Researcher: The target is the BH2148 protein from Halalkalibacterium halodurans: MRVITCHPKEAPIVEELPFGVKDVLRHVGEEAMSLRFHYEGKPYTLICSKEGVRVNRQKEIKGLYGRFLLCDRAENDEWQSLNEQEAHQLCEVLATNGFSLDQIVYH

The starting nanobody, numbered sequentially along its chain, is: QVQLVESGGGLVQAGGSLRLSCAASGFPSSDYYVAWYRQAPGKEREWVAAISYDAGRTKYADSVKGRFTISRDNAKNTVYLQMNSLKPEDTAVYYCYVQDDIMYWGQGTQVTVSA

Structure prediction before any mutation:
Amino acid sequence: MRVITCHPKEAPIVEELPFGVKDVLRHVGEEAMSLRFHYEGKPYTLICSKEGVRVNRQKEIKGLYGRFLLCDRAENDEWQSLNEQEAHQLCEVLATNGFSLDQIVYH
Amino acid sequence: QVQLVESGGGLVQAGGSLRLSCAASGFPSSDYYVAWYRQAPGKEREWVAAISYDAGRTKYADSVKGRFTISRDNAKNTVYLQMNSLKPEDTAVYYCYVQDDIMYWGQGTQVTVSA
Repeated sequence: MRVITCHPKEAPIVEELPFGVKDVLRHVGEEAMSLRFHYEGKPYTLICSKEGVRVNRQKEIKGLYGRFLLCDRAENDEWQSLNEQEAHQLCEVLATNGFSLDQIVYH
Repeated sequence: QVQLVESGGGLVQAGGSLRLSCAASGFPSSDYYVAWYRQAPGKEREWVAAISYDAGRTKYADSVKGRFTISRDNAKNTVYLQMNSLKPEDTAVYYCYVQDDIMYWGQGTQVTVSA
């Protein structure tokens, strides 16, 4: 599964997770959760540790800590691989410009 | 801490073979996988192959299936990429990659395949 791997201490990369869900859990831990990430009108899935996100009582994201993954929008409750060209384009934008917490939605 | 040292790159004629090595040192986790990536001039870094530590499983990009073989020697803490039937399109800098507490990359080894 092709993802963008993000960590606060490192530049993001396009990574191939060769062994599916096991690799996701190895990256973010057993208490993985999904959030919605919006970029230029397109929704993506953000996968993080439950302990790596701070949410207020209004369900607003107030902090995102540690490693997280970006993948395509989920289909049938399954995480979807990013298109190769789109993954590299989005990864370059994130490496150059970063992201804002208001692009991330709790649901 | 993980340190990755790559070797085995060089110049080879089309149809030839090379074996790349990635020697890992420091403190690797038994739960990690090792991957090879490559980057050709003017192109994005692309995934080539991976080997799991715990399951002995391997996976390959479609462009190298049947030509490249990833393997490991746990006694030497070394991962190999055997590259056969090399093509000019395989010309790139090849990087070893391990995801552990952070992302670890080797310095890269140049592979040049002449027509």

Modeller: Every structure and every effect on binding here comes from computation rather than experiment.

Researcher: What do A50S, R57M and I102H together do to affinity?

Modeller: They are predicted to reduce it sharply. In the starting binder, Ala50 and Arg57 of CDR2 rest against the target's Pro18 and Phe19 respectively, and Ile102 of CDR3 against its Glu10. The variant has no reliable pose, so I can't single out a swap. The start remains the working design.

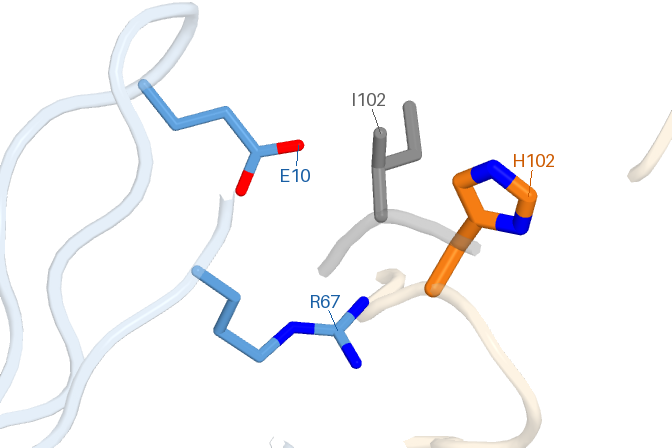
I102H near target Glu10 and Arg67, overlaid on the earlier pose, with the old side chain gray, the new one orange and target residues blue. These views use one predicted model apiece and draw its polar contacts as dashes; a bond that most other predictions lack is treated as absent in the text.

Researcher: Would Y33R disrupt binding?

Modeller: Yes, severely, in the prediction. Tyr33 in CDR1 hydrogen-bonds to the target's Glu15 and Glu16 backbone, and lies against its Pro18, Phe19 and Asp23. Arginine might seem suited to those acids, but it replaces the ring and may bring positive charge near the target's Arg26. No dependable pose emerges to check that.

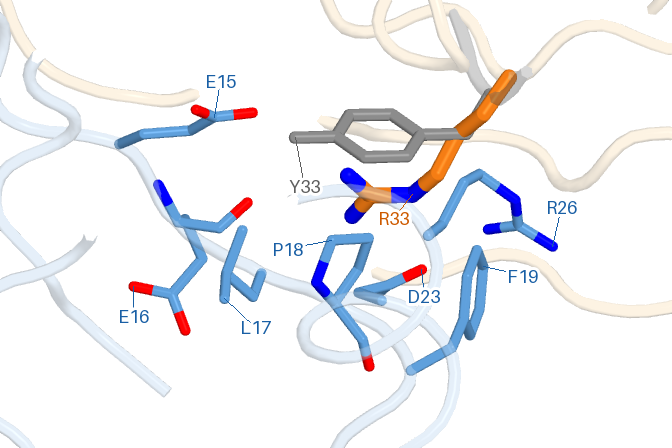
Y33R overlaid on the earlier pose, with target Glu15, Phe19, Asp23 and Arg26.

Researcher: What is the net effect of giving the working design D54L?

Modeller: A large predicted loss. Asp54 in CDR2 has no stable contact with the target, yet leucine leaves the binding pose uncertain. The contacts don't explain this.

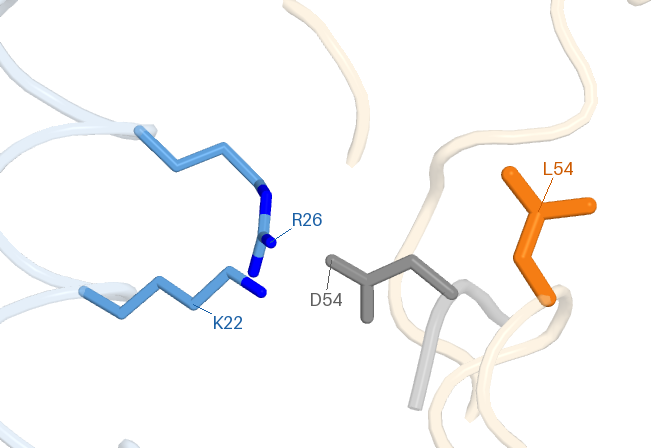
D54L overlaid on the earlier pose, with target Lys22 and Arg26.

Researcher: What does pairing Y33N with I102L do to affinity?

Modeller: It lowers the predicted affinity. The binder gives up the ring that lay against target Pro18 and Phe19, and reshapes the side chain touching target Glu10. The pose becomes unreliable, and the two effects can't be separated. The working design is unchanged.

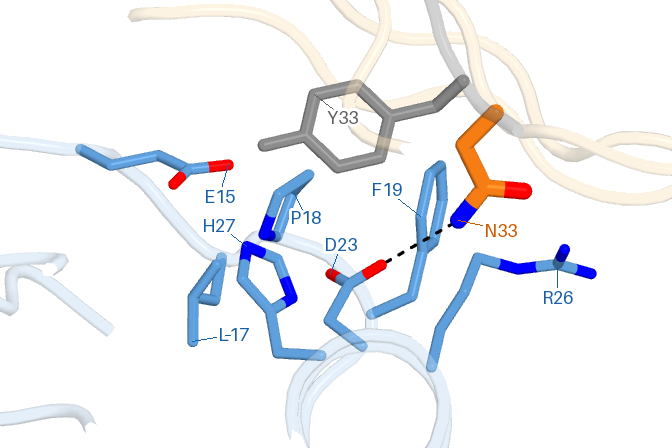
Y33N with target Glu15, Pro18, Phe19, Asp23 and Arg26.

Researcher: Would D100S disrupt binding?

Modeller: Yes, the modelled binding is badly disrupted. Asp100 in CDR3 hydrogen-bonds to target Arg67 through its backbone, which serine could also do, but no trustworthy pose results. Perhaps the aspartate shapes the loop, or its charge helps near that arginine.

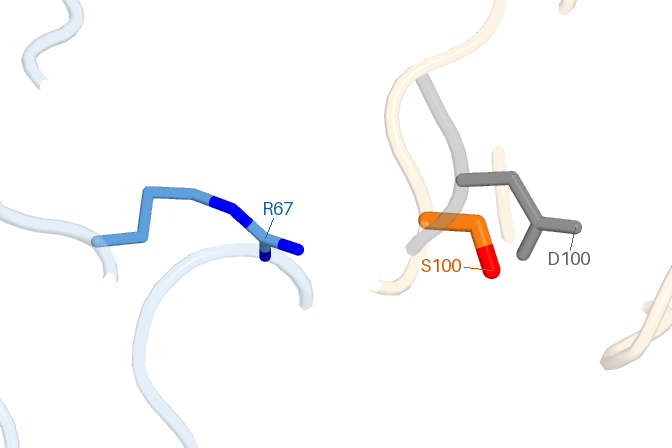
D100S with target Arg67.

Researcher: And the net effect of D54Y?

Modeller: A large computed loss, with no settled pose. Asp54 has no steady contact to lose, so the cause is unclear. Since leucine fares similarly, a bulky, largely nonpolar side chain may be unsuitable here. We still have the starting sequence.

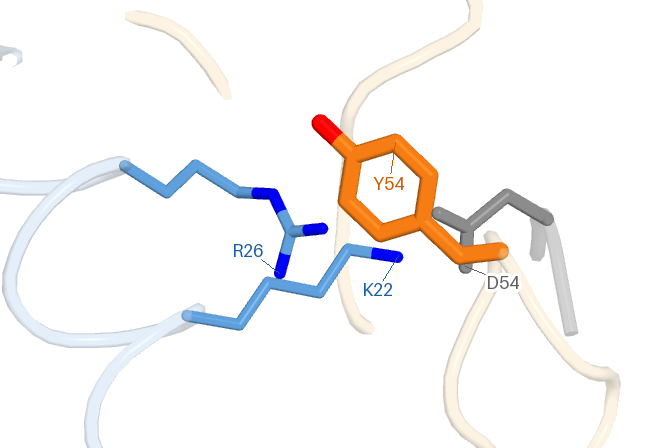
D54Y overlaid on the earlier pose, with target Lys22 and Arg26.

Researcher: How does affinity respond to D31E with I102P?

Modeller: It is predicted to fall steeply. Asp31 in CDR1 makes a backbone hydrogen bond to target Arg26, and Ile102 touches target Glu10. Glutamate keeps the charge with a longer reach, while proline restricts the backbone and could distort CDR3. Without a credible pose, either swap could be responsible.

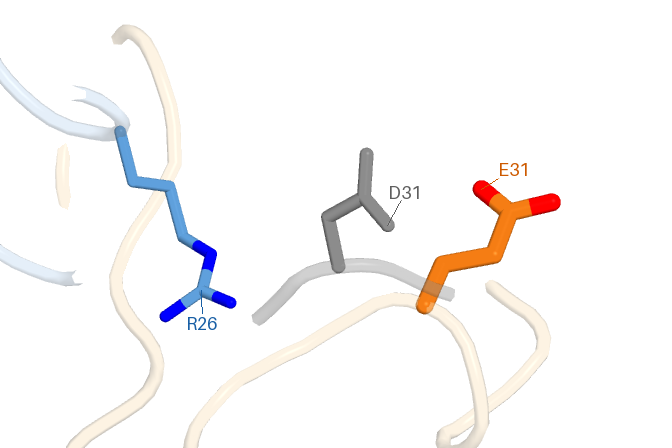
D31E overlaid on the earlier pose, with target Arg26.

Researcher: Would S52D, R57D and I102L together disrupt binding?

Modeller: No, they enhance predicted binding. Binder positions 52 and 57 both keep touching target Phe19, but Asp52 adds a salt bridge to target Lys22, and Asp57 removes a positive charge that sat close to that lysine. Leu102 meets target Glu10 as isoleucine did. The binder's Tyr33 trades its contacts with target Glu15, Pro18 and Asp23 for one with Arg26. Better charge matching is a plausible reason for the gain, though no swap is isolated. This becomes the working design.

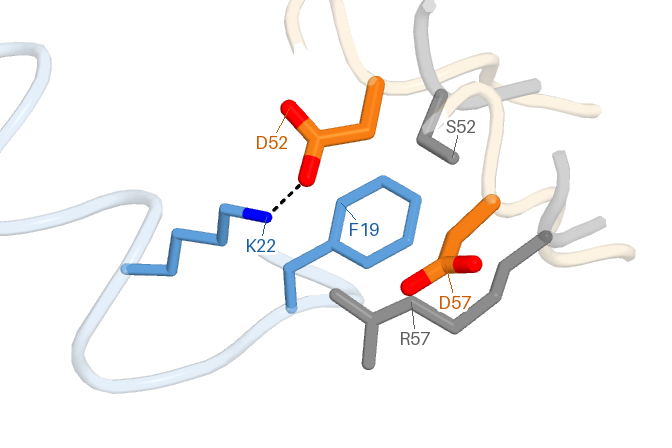
S52D and R57D with target Phe19 and Lys22.

Researcher: What is the net effect of changing that design by D52S, Y97R and L102V?

Modeller: A large predicted loss, and the pose becomes uncertain. Ser52 can't form the salt bridge to target Lys22. Arg97 replaces a CDR3 ring that lay against target Ile13 and hydrogen-bonded to its Glu15, and Val102 shortens the side chain beside target Glu10. Any of these could matter, and none is kept.

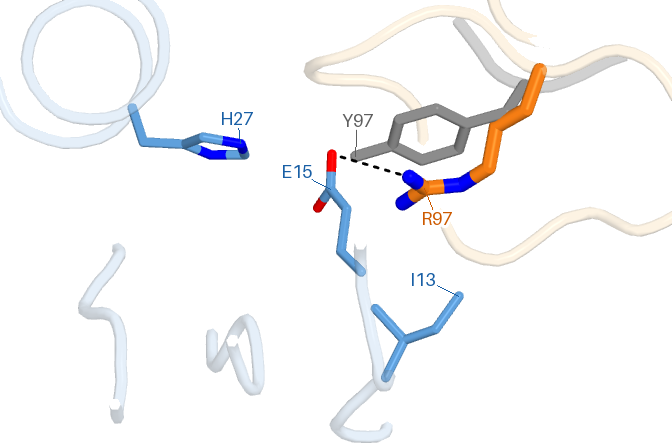
Y97R with target Ile13, Glu15 and His27.

Researcher: What does Y33N alone do to affinity?

Modeller: It raises the predicted affinity. Tyr33 was resting against target Phe19 and Arg26, whereas the smaller Asn33 hydrogen-bonds to Asp23 in the target's helix. The binder's Ala50 now touches target Phe19, although its Gln99 loses contact with target Arg26. Asn33 joins the working design.

This design differs from the earlier Y33N and I102L variant only by S52D and R57D, so the value of a swap appears to depend on its neighbours. With the acids present, tyrosine had already lost several contacts and may have been easier to replace.

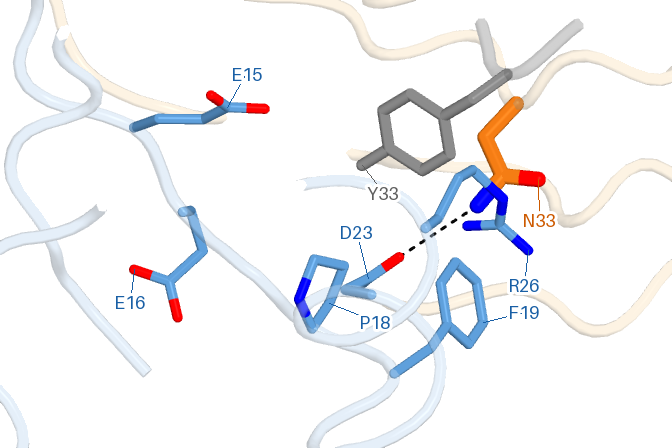
Y33N with target Phe19, Asp23 and Arg26.

Researcher: Would Q99D disrupt binding?

Modeller: Yes, predicted binding weakens. Gln99 in CDR3 sits against target His27 and Arg67. Aspartate gains a hydrogen bond to the histidine and a salt bridge to the arginine, but it also comes close to the target's negative Glu15. That repulsion, or the cost of stripping water from a charge, may outweigh the new bonds. Gln99 stays.

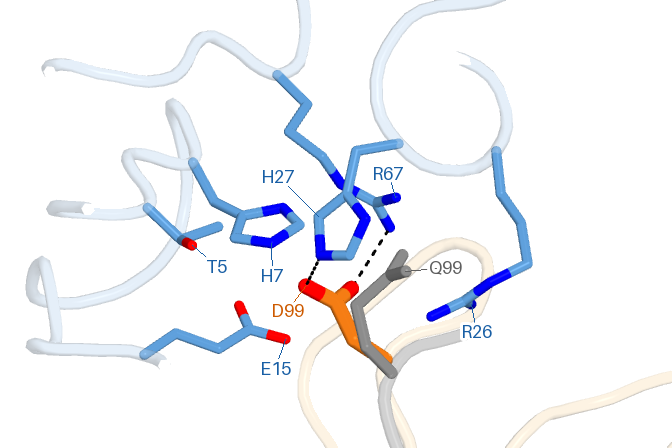
Q99D with target Glu15, His27 and Arg67.

Researcher: What is the net effect of I51P?

Modeller: A large modelled loss, with no reliable pose. Ile51 in CDR2 only grazes target Phe19, so direct contact explains little. Proline lacks a backbone hydrogen-bond donor and may disturb the segment that positions the binder's Ala50 and Asp52.

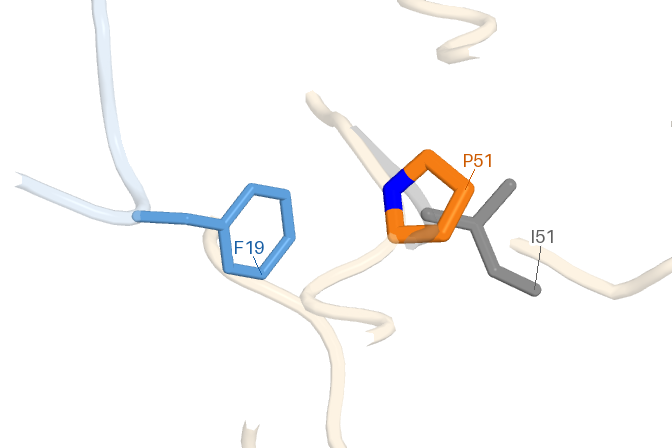
I51P overlaid on the earlier pose, with target Phe19.

Researcher: What does Q99G do to affinity?

Modeller: It is expected to reduce it greatly. Where glutamine nestles against target His27 and Arg67, glycine hardly reaches them or Glu15. Taken with the aspartate result, this suggests the position needs a side chain that fills the space without adding negative charge. The working design keeps glutamine.

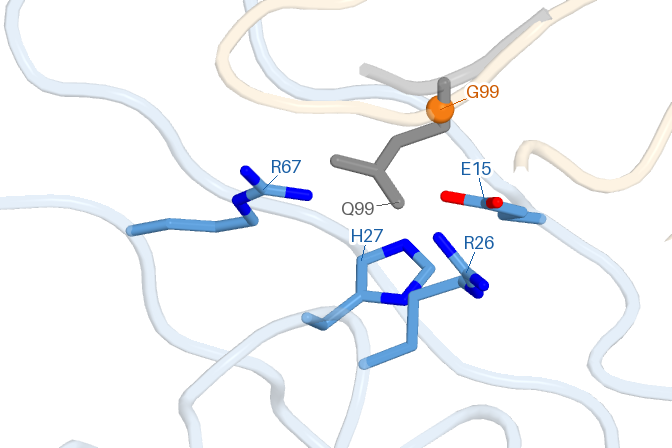
Q99G with target Glu15, Arg26, His27 and Arg67.

Researcher: Would M103S disrupt binding?

Modeller: No, it improves binding in the prediction. Met103 in CDR3 lies against target Thr5, Glu10 and Ile13, with a backbone hydrogen bond to Glu10. Serine gives up the packing, keeps the backbone bond and adds a side-chain hydrogen bond to Glu10. A small hydroxyl group seems to suit this acidic spot better than a long nonpolar chain. Ser103 is carried forward.

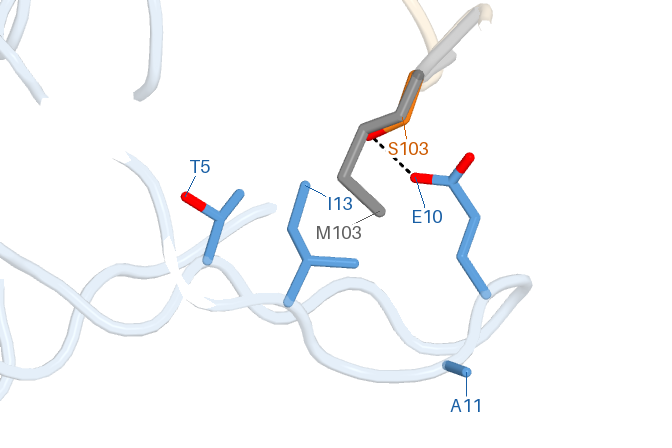
M103S with target Thr5, Glu10 and Ile13.

Researcher: What is the net effect of combining Q99D, L102Y and S103G?

Modeller: A large computed loss. Asp99 again bonds to target His27 and Arg67 while sitting near its Glu15. Leu102 was packed against target His7 and Glu10, but tyrosine only brushes Glu10 and Arg67. Gly103 loses the hydrogen bonds to target Glu10, and the binder's Asp100 loses its backbone bond to target Arg67. CDR3 seems to loosen broadly, though I can't divide the blame. The working design stands.

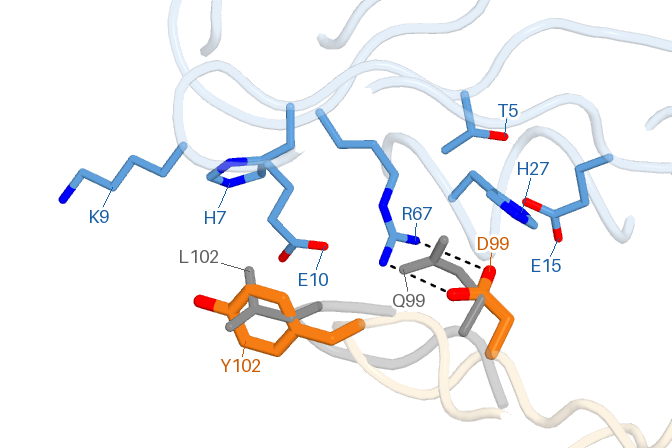
Q99D and L102Y with target His7, Glu10, Glu15, His27 and Arg67.

Researcher: What does K59W do to affinity?

Modeller: It cuts the predicted affinity sharply. Lys59 in CDR2 lies along target Pro18 and Phe19. Tryptophan often stacks well with such rings, but here it yields no convincing pose. It may be too broad and rigid for a place that a flexible lysine fits, so lysine stays.

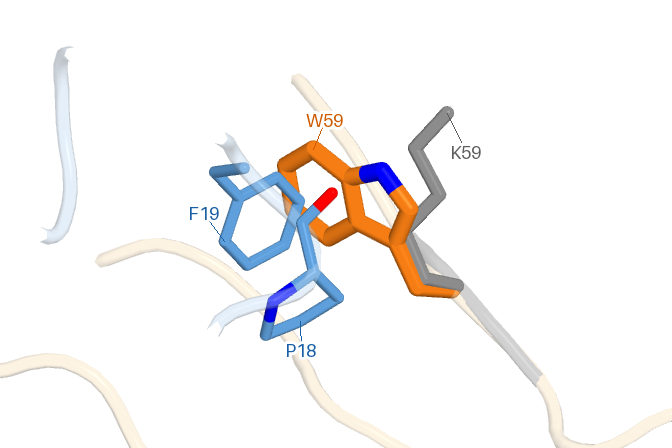
K59W overlaid on the earlier pose, with target Pro18 and Phe19.

Researcher: Would P28T with D54S disrupt binding?

Modeller: No, predicted binding strengthens. Position 28 in CDR1 has no lasting target contact as either residue, and position 54 only skims target Lys22 before and after. Elsewhere, the binder's Asn33 gains a hydrogen bond to target Arg26 and a contact with Phe19, which the binder's Ala50 stops touching. The loops may settle differently, but neither swap can take the credit alone. Both enter the working design.

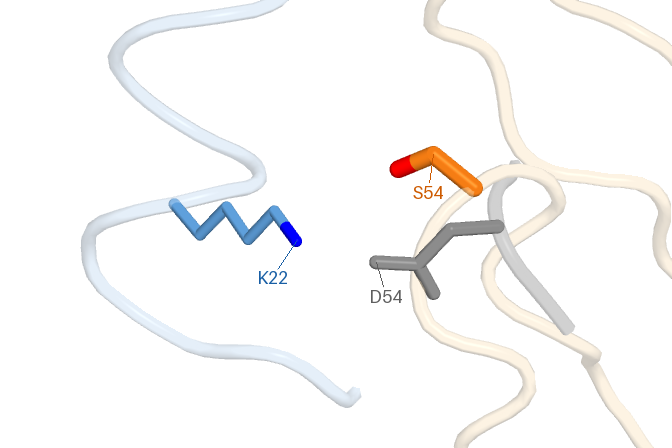
D54S with target Lys22.

Researcher: What is the net effect of N33Y, D52S and Q99D?

Modeller: A large predicted loss. Tyr33 touches target Phe19 and Arg26 but lacks asparagine's hydrogen bonds to Asp23 and Arg26. Ser52 stays against target Phe19 and gives up aspartate's salt bridges to Lys22 and Arg26. Asp99 pairs with target Arg26 and Arg67 but leaves His27. The binder also loses Asp31's salt bridge to target Arg26, Tyr97's packing against target Ile13 and Asp100's backbone bond to target Arg67. The new charge pairs apparently can't make up for all that, and the swaps are dropped.

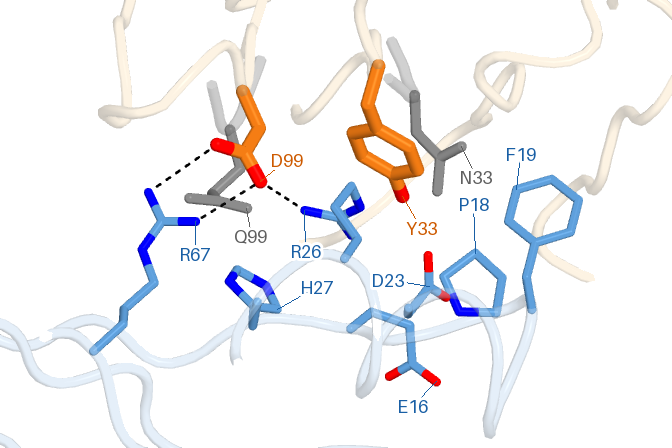
N33Y and Q99D with target Phe19, Asp23, Arg26, His27 and Arg67.

Researcher: Which design comes out best overall?

Modeller: The one carrying P28T, Y33N, S52D, D54S, R57D, I102L and M103S. It is predicted to bind far better than the start, with a confidently modelled interface: QVQLVESGGGLVQAGGSLRLSCAASGFTSSDYNVAWYRQAPGKEREWVAAIDYSAGDTKYADSVKGRFTISRDNAKNTVYLQMNSLKPEDTAVYYCYVQDDLSYWGQGTQVTVSA

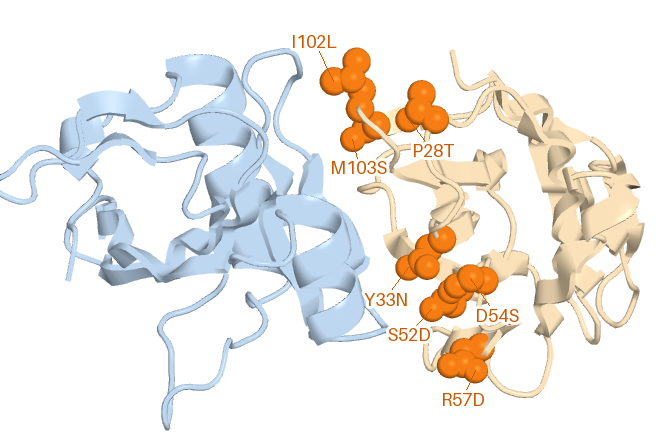
The final complex, with the target pale blue, the binder pale orange and side chains that differ from the start as orange spheres.

Researcher: So what does this target want from a binder?

Modeller: At the target's helix, the predictions favor acidic and small polar side chains. Binder Asp52 pairs with Lys22 and Arg26, Asp31 with Arg26, and Asn33, given the nearby acids at 52 and 57, hydrogen-bonds to Asp23 and Arg26.

The target's Pro18 and Phe19 provide packing for binder Trp47, Asp57 and Lys59. Along the target's strand, binder Tyr37 bonds to the Glu16 backbone, and Tyr97 covers Ile13 and bonds to Glu15.

In CDR3, the predictions favor neutral Gln99 against target His27 and Arg67, with the backbone of Asp100 and Asp101 holding that arginine. Leu102 fits against target His7 and Glu10, and small, polar Ser103 sits by Glu10, though only its backbone bond persists in the final model.

They argue against arginine at binder position 33, proline at 51, bulky nonpolar residues at 54, tryptophan at 59, aspartate or glycine at 99, and serine at 100. An added salt bridge is not enough by itself, so weigh each charge against all the target residues around it.